# Fitting a minibinder to a deoxynucleoside kinase domain

How can one small chain satisfy exposed backbone, greasy side chains and scattered charges all at once? That is the problem posed by this site on a deoxynucleoside kinase domain-containing protein from Poeciliinae. The structures here are models, and every effect on binding is a prediction drawn from them, with nothing measured.

The target sequence: MMYQDPQRWSYTFQTYSCVSRMRIQLQPPPARLLNAKETPVQVYERSVYSDRYVFALNMFELGCINATEWATYQDWHSLMVEQFGHRVALEGIIYLRGSPKICMERLKSRGRPEEEGVKLEYLETLHRQHEKWLVEKSTEIHIEKLTKIPVLQLDASLAFNRDPKVQELFIAKVSFRLFNLMAAVPM

The starting binder, 66 residues long: MFNIVIVLKIYPSSDGDGSEEQYRILARQILPILIEIYDDDDDDDDFASRVFDLRAGDFRRFVRRR

A model of the two together, with the target as the first chain:
Amino acid sequence: MMYQDPQRWSYTFQTYSCVSRMRIQLQPPPARLLNAKETPVQVYERSVYSDRYVFALNMFELGCINATEWATYQDWHSLMVEQFGHRVALEGIIYLRGSPKICMERLKSRGRPEEEGVKLEYLETLHRQHEKWLVEKSTEIHIEKLTKIPVLQLDASLAFNRDPKVQELFIAKVSFRLFNLMAAVPM
Amino acid sequence: MFNIVIVLKIYPSSDGDGSEEQYRILARQILPILIEIYDDDDDDDDFASRVFDLRAGDFRRFVRRR
Repeated sequence: MMYQDPQRWSYTFQTYSCVSRMRIQLQPPPARLLNAKETPVQVYERSVYSDRYVFALNMFELGCINATEWATYQDWHSLMVEQFGHRVALEGIIYLRGSPKICMERLKSRGRPEEEGVKLEYLETLHRQHEKWLVEKSTEIHIEKLTKIPVLQLDASLAFNRDPKVQELFIAKVSFRLFNLMAAVPM
Repeated sequence: MFNIVIVLKIYPSSDGDGSEEQYRILARQILPILIEIYDDDDDDDDFASRVFDLRAGDFRRFVRRR
């Protein structure tokens, strides 16, 4: 439905996607995690902030959501982030950075039918939004705390799934980032 | 198959962990999570969000179905 009529459904899809992700993040962690002697860490796949500043923003710039829908999305998203406060806050970002061509090659090689309509041009727009937000730091961010979150870039073109040298490199980078993050966490 | 943003939420610890070995253990637990997320990323499954609770030797996954 979304891929067949994006102007009709993009706002609905982006809103529902972000609300669903936010609902998961608002669930309390289990008590055994909070009672552990070692510092508890949760890892989330994707972010309610990338939902807004990459995917929804991209849809607005492509004309798939209109100015009224975009204003509504931003108002709702800002209200929820403000009201939920620390429950949706994050301390670090890992950016698995790949080129649009590599992403297209991966998408084609897995051959999922629902992905046949995805164009390299669309992947290029998504890549550009990630680069603006996480590398250039040029995206207009309306949440000041988000602008201060450290970003660790990991080169996804490297074979981190099978090359032990790459795996050890990634482990070392993540370990150092964790050291810096945990030294800064208030008690 | 897009560029992937993975976020870390860190909770206070009563023990004040500072060991380099402990951070390396956590990083070794995070690497397979990165691999799983990167290999299993599904654009049609945008309503799912996986959460991994980490401490040394203990983690789990949550998936919300659409």

The binder's first strand runs between target strands, its second strand pairs alongside, and its helix lies against a target helix. Each variant is built from the current lead and compared with it, beginning with this design.

## The paired strands

What happens with I to L at position 6, in the first strand, and R to Y at position 50, in a loop? Predicted affinity is lower. L6 keeps its backbone hydrogen bond to target I94 while its side chain moves from target L96 to V43. Y50 gives up the salt bridge to target E45, a plausible cost of removing the positive charge.

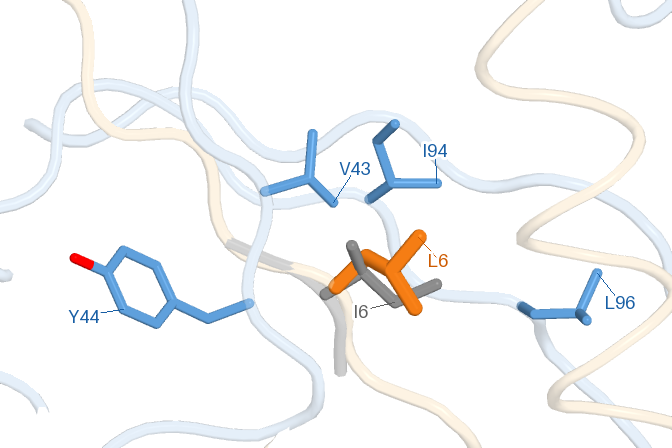
I to L at position 6 near target V43, I94 and L96, with the old side chain gray, the new one orange and the target blue. The close-ups each come from a single predicted structure, whose polar contacts are dashed; the text follows the consensus of the predictions, so the two can differ.

Suppose I to L at position 6 comes instead with D to V at position 42, R to I at position 55 and R to Q at position 66? Predicted affinity is higher, and this variant becomes the current lead. L6 again meets target V43. In the second strand, R55 had placed a positive charge beside target R32; I55 removes it and packs against target R32, L33 and A36. Q66 newly reaches target S20 and I24, while V42 has no stable contact. Relieving repulsion may help, though the four mutations share the credit.

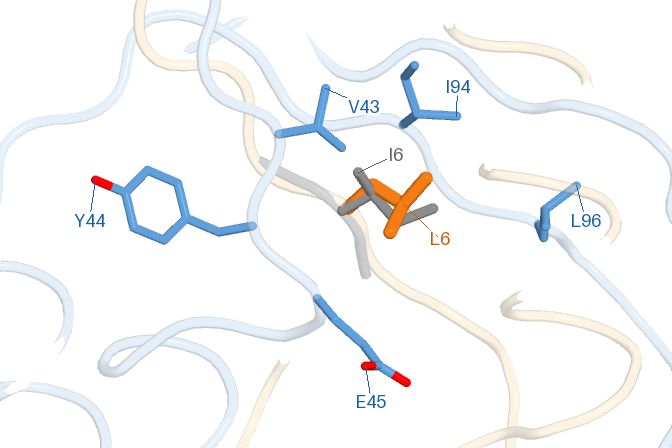
I to L at position 6 among target V43, I94 and L96.

How do the strands respond to L to I at position 8 and L to Y at position 54? Predicted affinity falls. Both keep their backbone pairing, and Y54 adds packing on target V41, but I8 loses target V43 while retaining G92 and I94. Branching closer to the backbone may suit this hydrophobic spot less well.

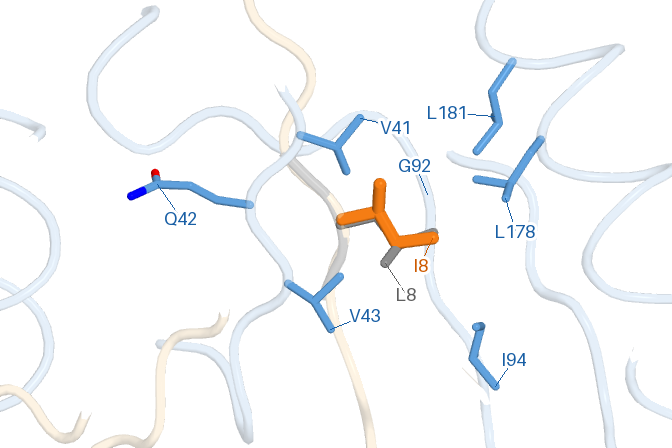
L to I at position 8 beside target V43, G92 and I94.

What if L to Y at position 54 joins F to Q at position 2, Y to N at position 11 and Q to I at position 66? The result is lower predicted affinity. N11 loses the ring's contacts with target P29 and Q42, and I66 loses target I24. Near the N-terminus, Q2 trades target F55 and L126 for C103 and H127. Both Y54 variants fare worse, but neither isolates it.

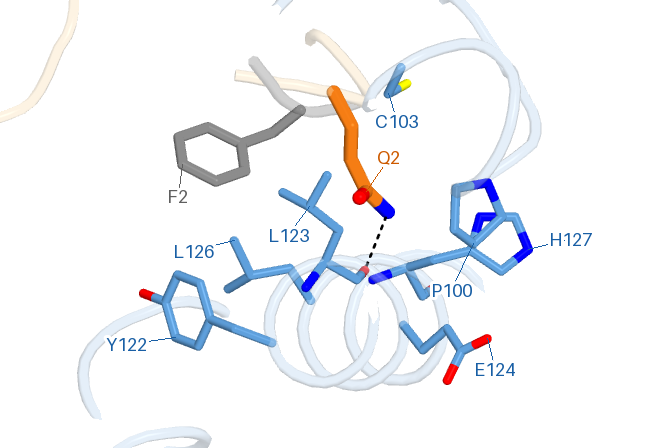
F to Q at position 2 near target C103, L123 and H127.

Now consider A to K at position 48, in a loop, and D to I at position 53, in the second strand: which way does it go? Predicted affinity drops. K48 only grazes the target. I53 still touches target P30 and L33, but cannot form aspartate's salt bridge to target R32 or its hydrogen bond to Q42, which probably explains the loss.

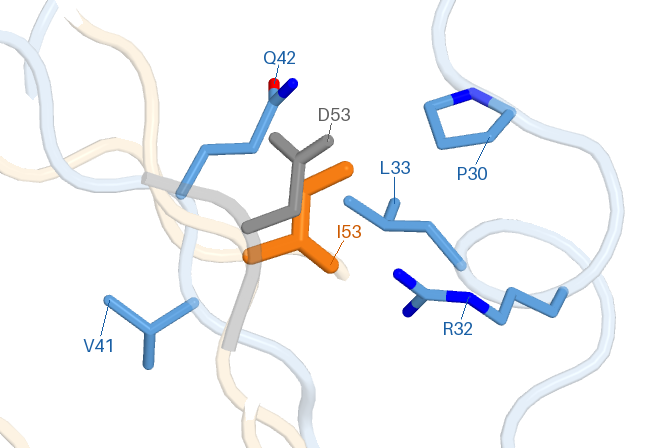
D to I at position 53 beside target P30, R32, L33 and Q42.

## The first strand and its surroundings

What follows from Y to V at position 11 and S to A at position 49? Predicted affinity is about the same, so the current lead stays. V11 loses the hydrogen bond to target Q42, yet still packs on target P29, P40 and Q42 and adds L33. A49 sheds hydrogen bonds to target R21 and E45. Since valine keeps packing that asparagine lost, nonpolar contact may matter more at position 11 than the hydroxyl.

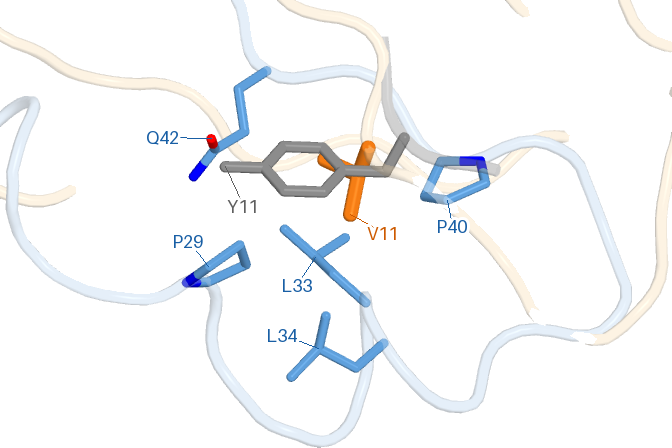
Y to V at position 11 among target P29, L33, P40 and Q42.

And E to D at position 20, in the helix, with D to Y at position 44, in a loop? Predicted affinity hardly moves, and neither is kept. Binder residue 20 only brushes the target, and residue 44 has no lasting contact in either form, so there is little to gain or lose.

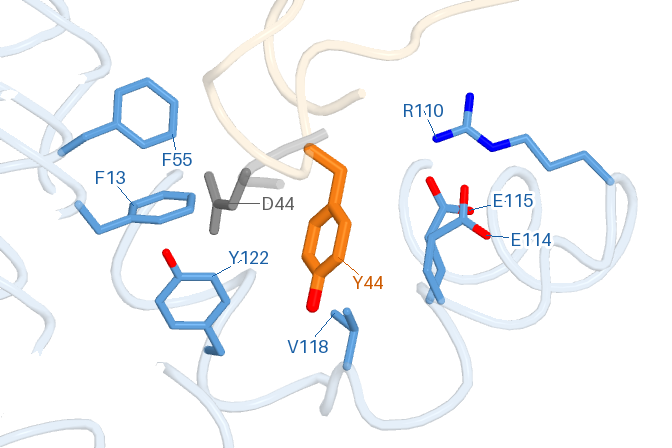
D to Y at position 44, with target R110, E114 and Y122.

Take I to V at position 4, K to R at position 9, R to Y at position 24 and R to Q at position 28: what is the net effect? Predicted affinity holds level, leaving the current lead in place. V4 and R9 preserve backbone pairing with target L96 and Q42, respectively. In the helix, Q28 loses the salt bridge to target E168, while Y24 gains packing on target I171. These changes may offset each other, or each may be small.

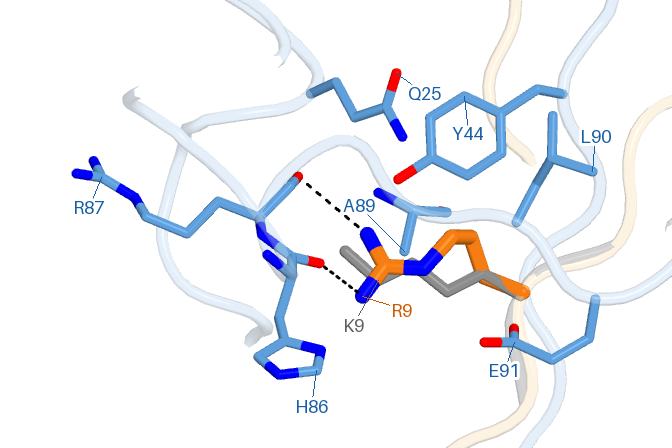
K to R at position 9 near target Y44, H86, R87 and A89.

What comes of M to S at position 1 and V to A at position 7? Predicted affinity rises, and both mutations enter the current lead. S1 gives up methionine's packing on target L107. A7 keeps its backbone bond to target Y44 and its contact with L90, but loses S47. A smaller side chain might let the strand settle more easily, though the contacts do not explain the gain.

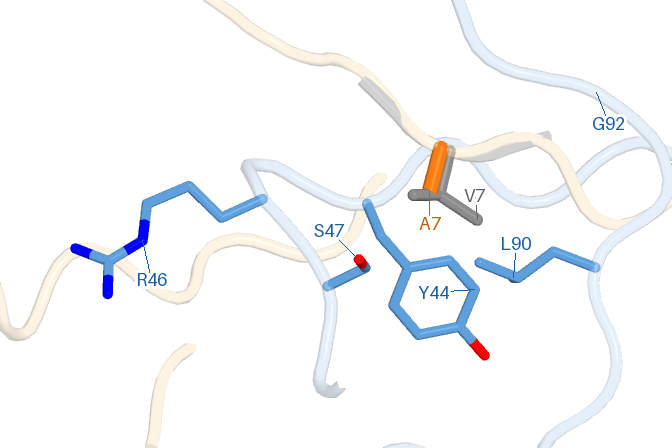
V to A at position 7 beside target Y44, S47 and L90.

## The helix, strands and connecting loops

How does a variant fare with L to M at position 26, D to T at position 39, F to Y at position 47 and F to Y at position 52? Its predicted affinity is lower. In the helix, M26 exchanges target L178 for P40, and T39 makes no firm contact. Y47 adds target Y16 and Y52 adds V43, but binder S14 loses its hydrogen bonds to target A36. The added contacts evidently do not compensate, and no single cause stands out.

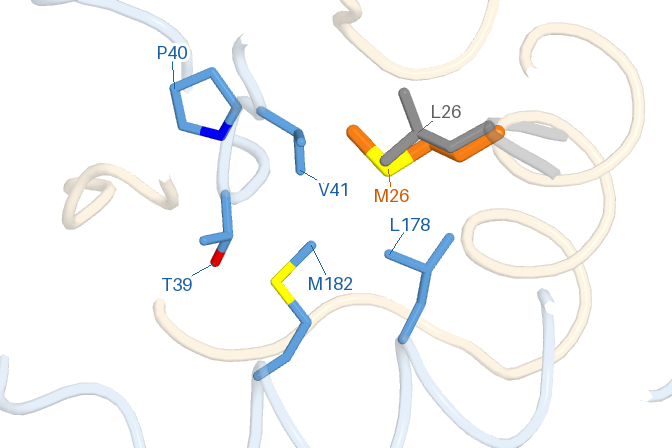
L to M at position 26 near target P40, V41 and L178.

What about charges in the strands, with L to D at position 8 and L to K at position 54? Predicted affinity is far lower, and the binder shifts position. Both leucines had packed on target V43. D8 loses its backbone pairing with target E91 and G92, K54 loses steady contact altogether, and binder I4 separates from target L96. Burying charges among nonpolar side chains is costly, which likely disrupts the pairing.

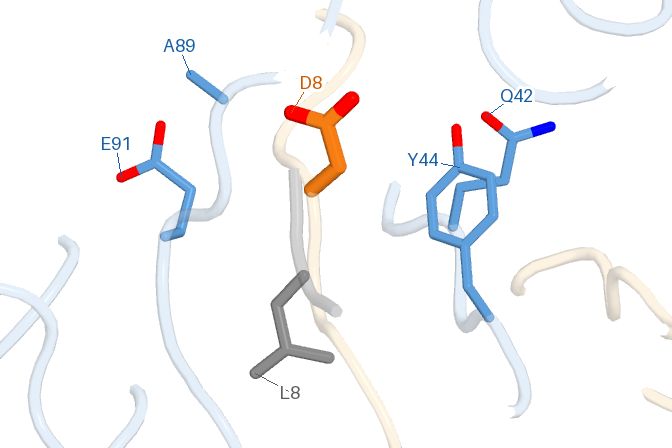
L to D at position 8 with target Q42, Y44 and E91, the old binder laid onto the new pose.

Does anything change with F to V at position 2 and, in the third strand, F to Q at position 62? Predicted affinity is essentially unchanged, and neither is adopted. V2 leaves target L123 for P100 and C103 and gains a backbone bond to G98. Q62 only skims target R32, where the ring had packed. Neither aromatic ring appears essential.

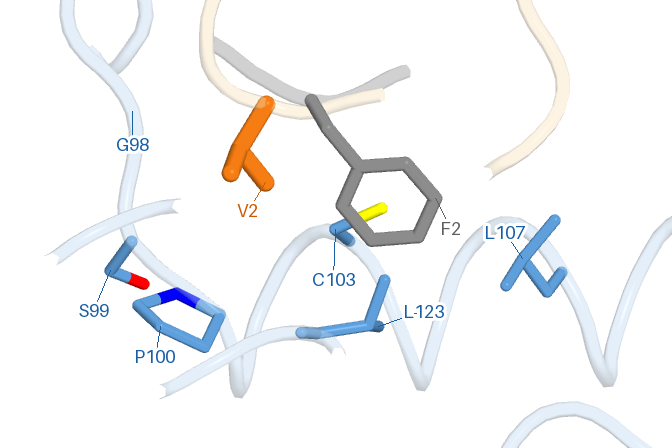
F to V at position 2 near target G98, P100, C103 and L123.

Where do S to V at position 14, G to V at position 18, V to L at position 51 and R to E at position 64 take us? To lower predicted affinity. In the loop before the helix, V14 and V18 each trade a hydrogen bond for packing, around target A36 and T39 respectively. L51 adds target Q42, while E64 loses the hydrogen bond to target Q27. The lost polar contacts may outweigh the new packing.

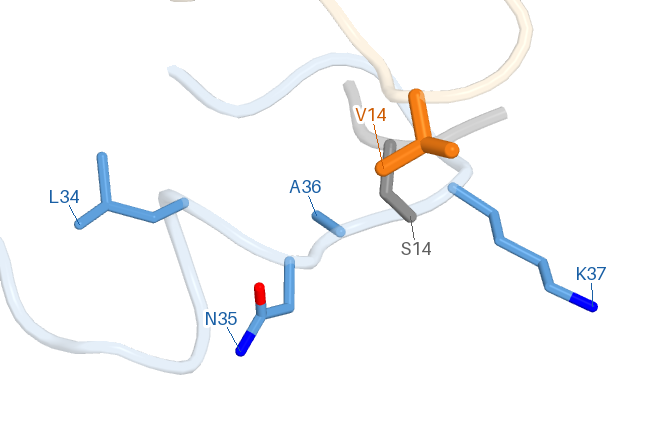
S to V at position 14 beside target N35, A36 and K37.

What does the helix make of I to Y at position 30 and L to Y at position 31? Predicted affinity is far lower, and the model finds no reliable placement for the binder. I30 had rested on target V43, and L31 on target Q167, F170 and I171. Two bulky rings may simply not fit, but without a trustworthy structure that remains a guess.

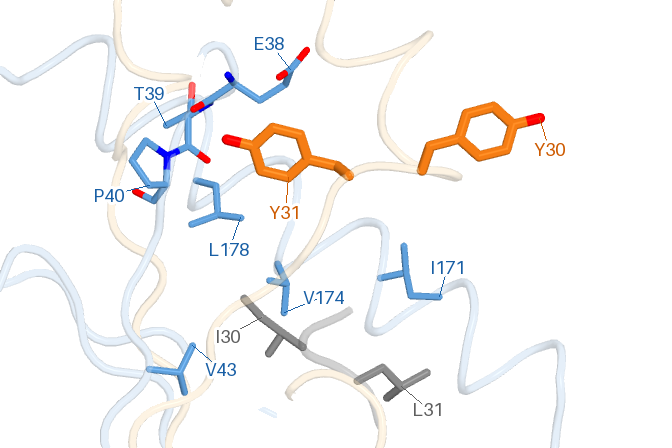
I to Y at position 30 and L to Y at position 31 near target V43, I171 and V174, the variant laid onto the earlier design's pose.

## The N-terminal loop and both ends of the first strand

What is the effect of F to D at position 2 and N to D at position 3? Predicted affinity is higher, making this the current lead. D2 leaves target L123, packs on target C103 and forms a salt bridge with R106. D3 retains asparagine's hydrogen bonds to target Y95, H127 and the G98 backbone, although it sits near the like charge of target E131. The salt bridge is an attractive explanation, but the mutations are not tested separately.

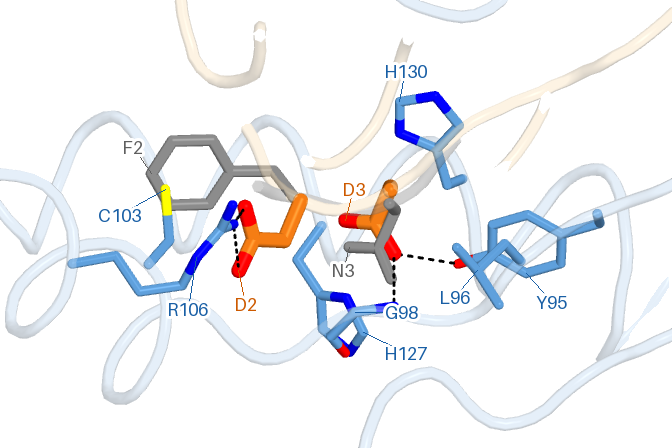
F to D at position 2 and N to D at position 3 near target Y95, R106 and H127.

How about I to L at position 10 and Q to H at position 22? Predicted affinity stays much the same, so the current lead stands. L10 keeps target E91, L181 and M182 and adds T39 and V41. H22 gains a hydrogen bond to target E38, but binder S14 loses its bonds to target A36, perhaps cancelling any benefit.

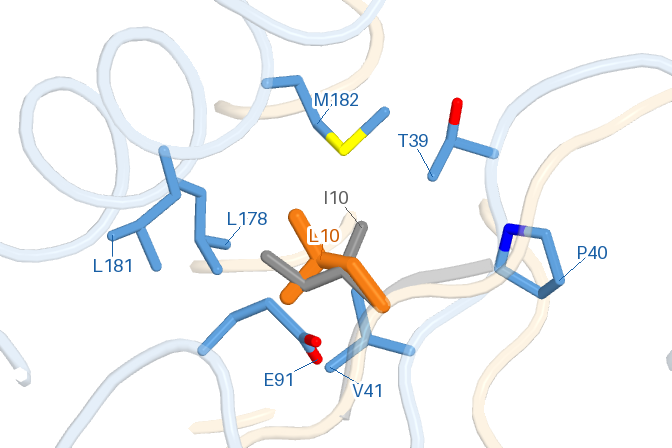
I to L at position 10 among target V41, E91, L181 and M182.

And if we make I to Y at position 4 and I to N at position 37? There is no clear change in predicted affinity, and neither is carried forward. Y4 keeps its pairing with target L96 and hydrogen bonds to target E45, just as N37 in the helix loses contact with E45. One residue seems to take over from the other.

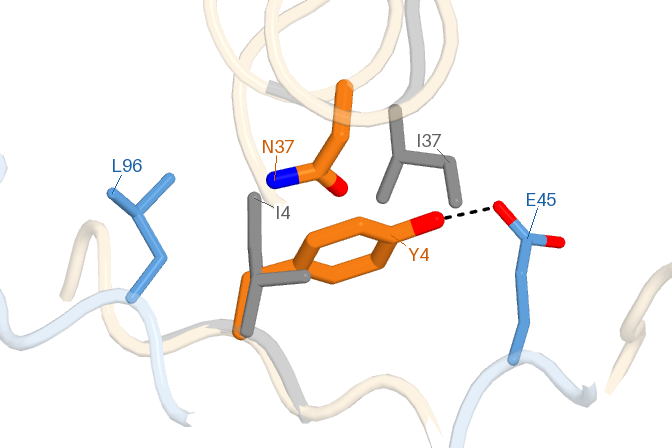
I to Y at position 4 and I to N at position 37 with target E45 and L96.

What should we expect from D to W at position 3 and F to M at position 52? Predicted affinity comes out lower. W3 spreads onto target P100, C103, L123 and L126 but loses the hydrogen bond to target Y95. M52 keeps its backbone pairing and adds packing on target V43. Position 3 may prefer a small polar group, although both variants that replace binder F52 also fare worse.

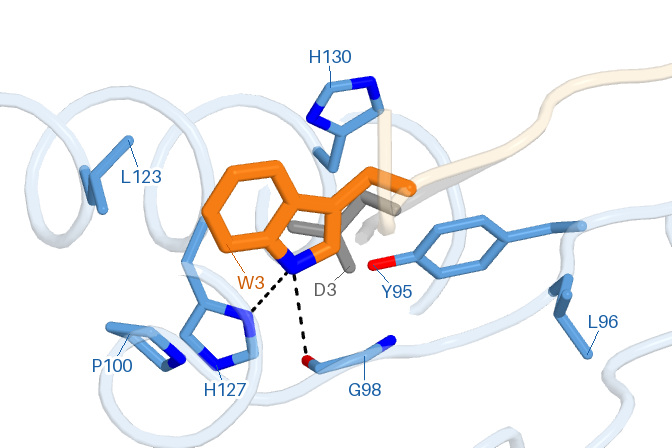
D to W at position 3 among target Y95, P100, H127 and H130.

## The interface as a whole

The best design is the lead that gained D2 and D3, and it also carries S1, L6, A7, V42, I55 and Q66. Its interface is modelled with confidence, and its predicted affinity is far higher than that of the start.

Its sequence: SDDIVLALKIYPSSDGDGSEEQYRILARQILPILIEIYDDDVDDDDFASRVFDLIAGDFRRFVRRQ

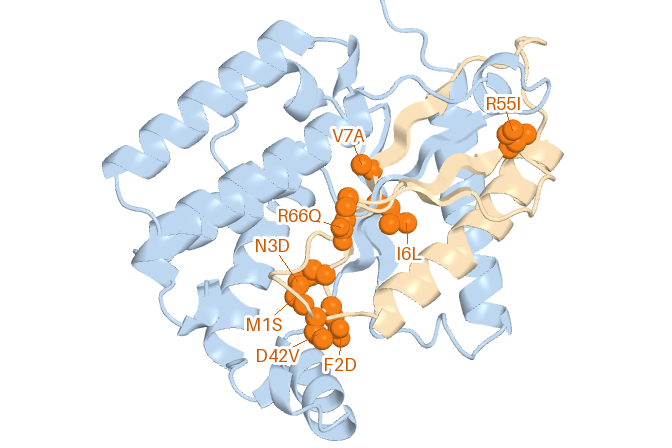
The final complex, with the target pale blue, the binder pale orange and side chains that differ from the start as orange spheres.

So what does this target want? The predictions favor backbone pairing along binder positions 4 to 11 and 52 to 54, supported by leucines at 6, 8 and 54 around target V43 and a small residue at 7. They favor aliphatic side chains at helix positions 30 and 31, nonpolar packing at 11 and 55, and a small hydrogen-bonding residue at 3. Charges do best with an opposite partner: binder D2 with target R106, binder R50 with target E45, and binder D53 with target R32.

Because the mutations come in groups, these preferences are inferences. The strongest predicted warnings are against charging positions 8 and 54 together and against placing tyrosines at both 30 and 31.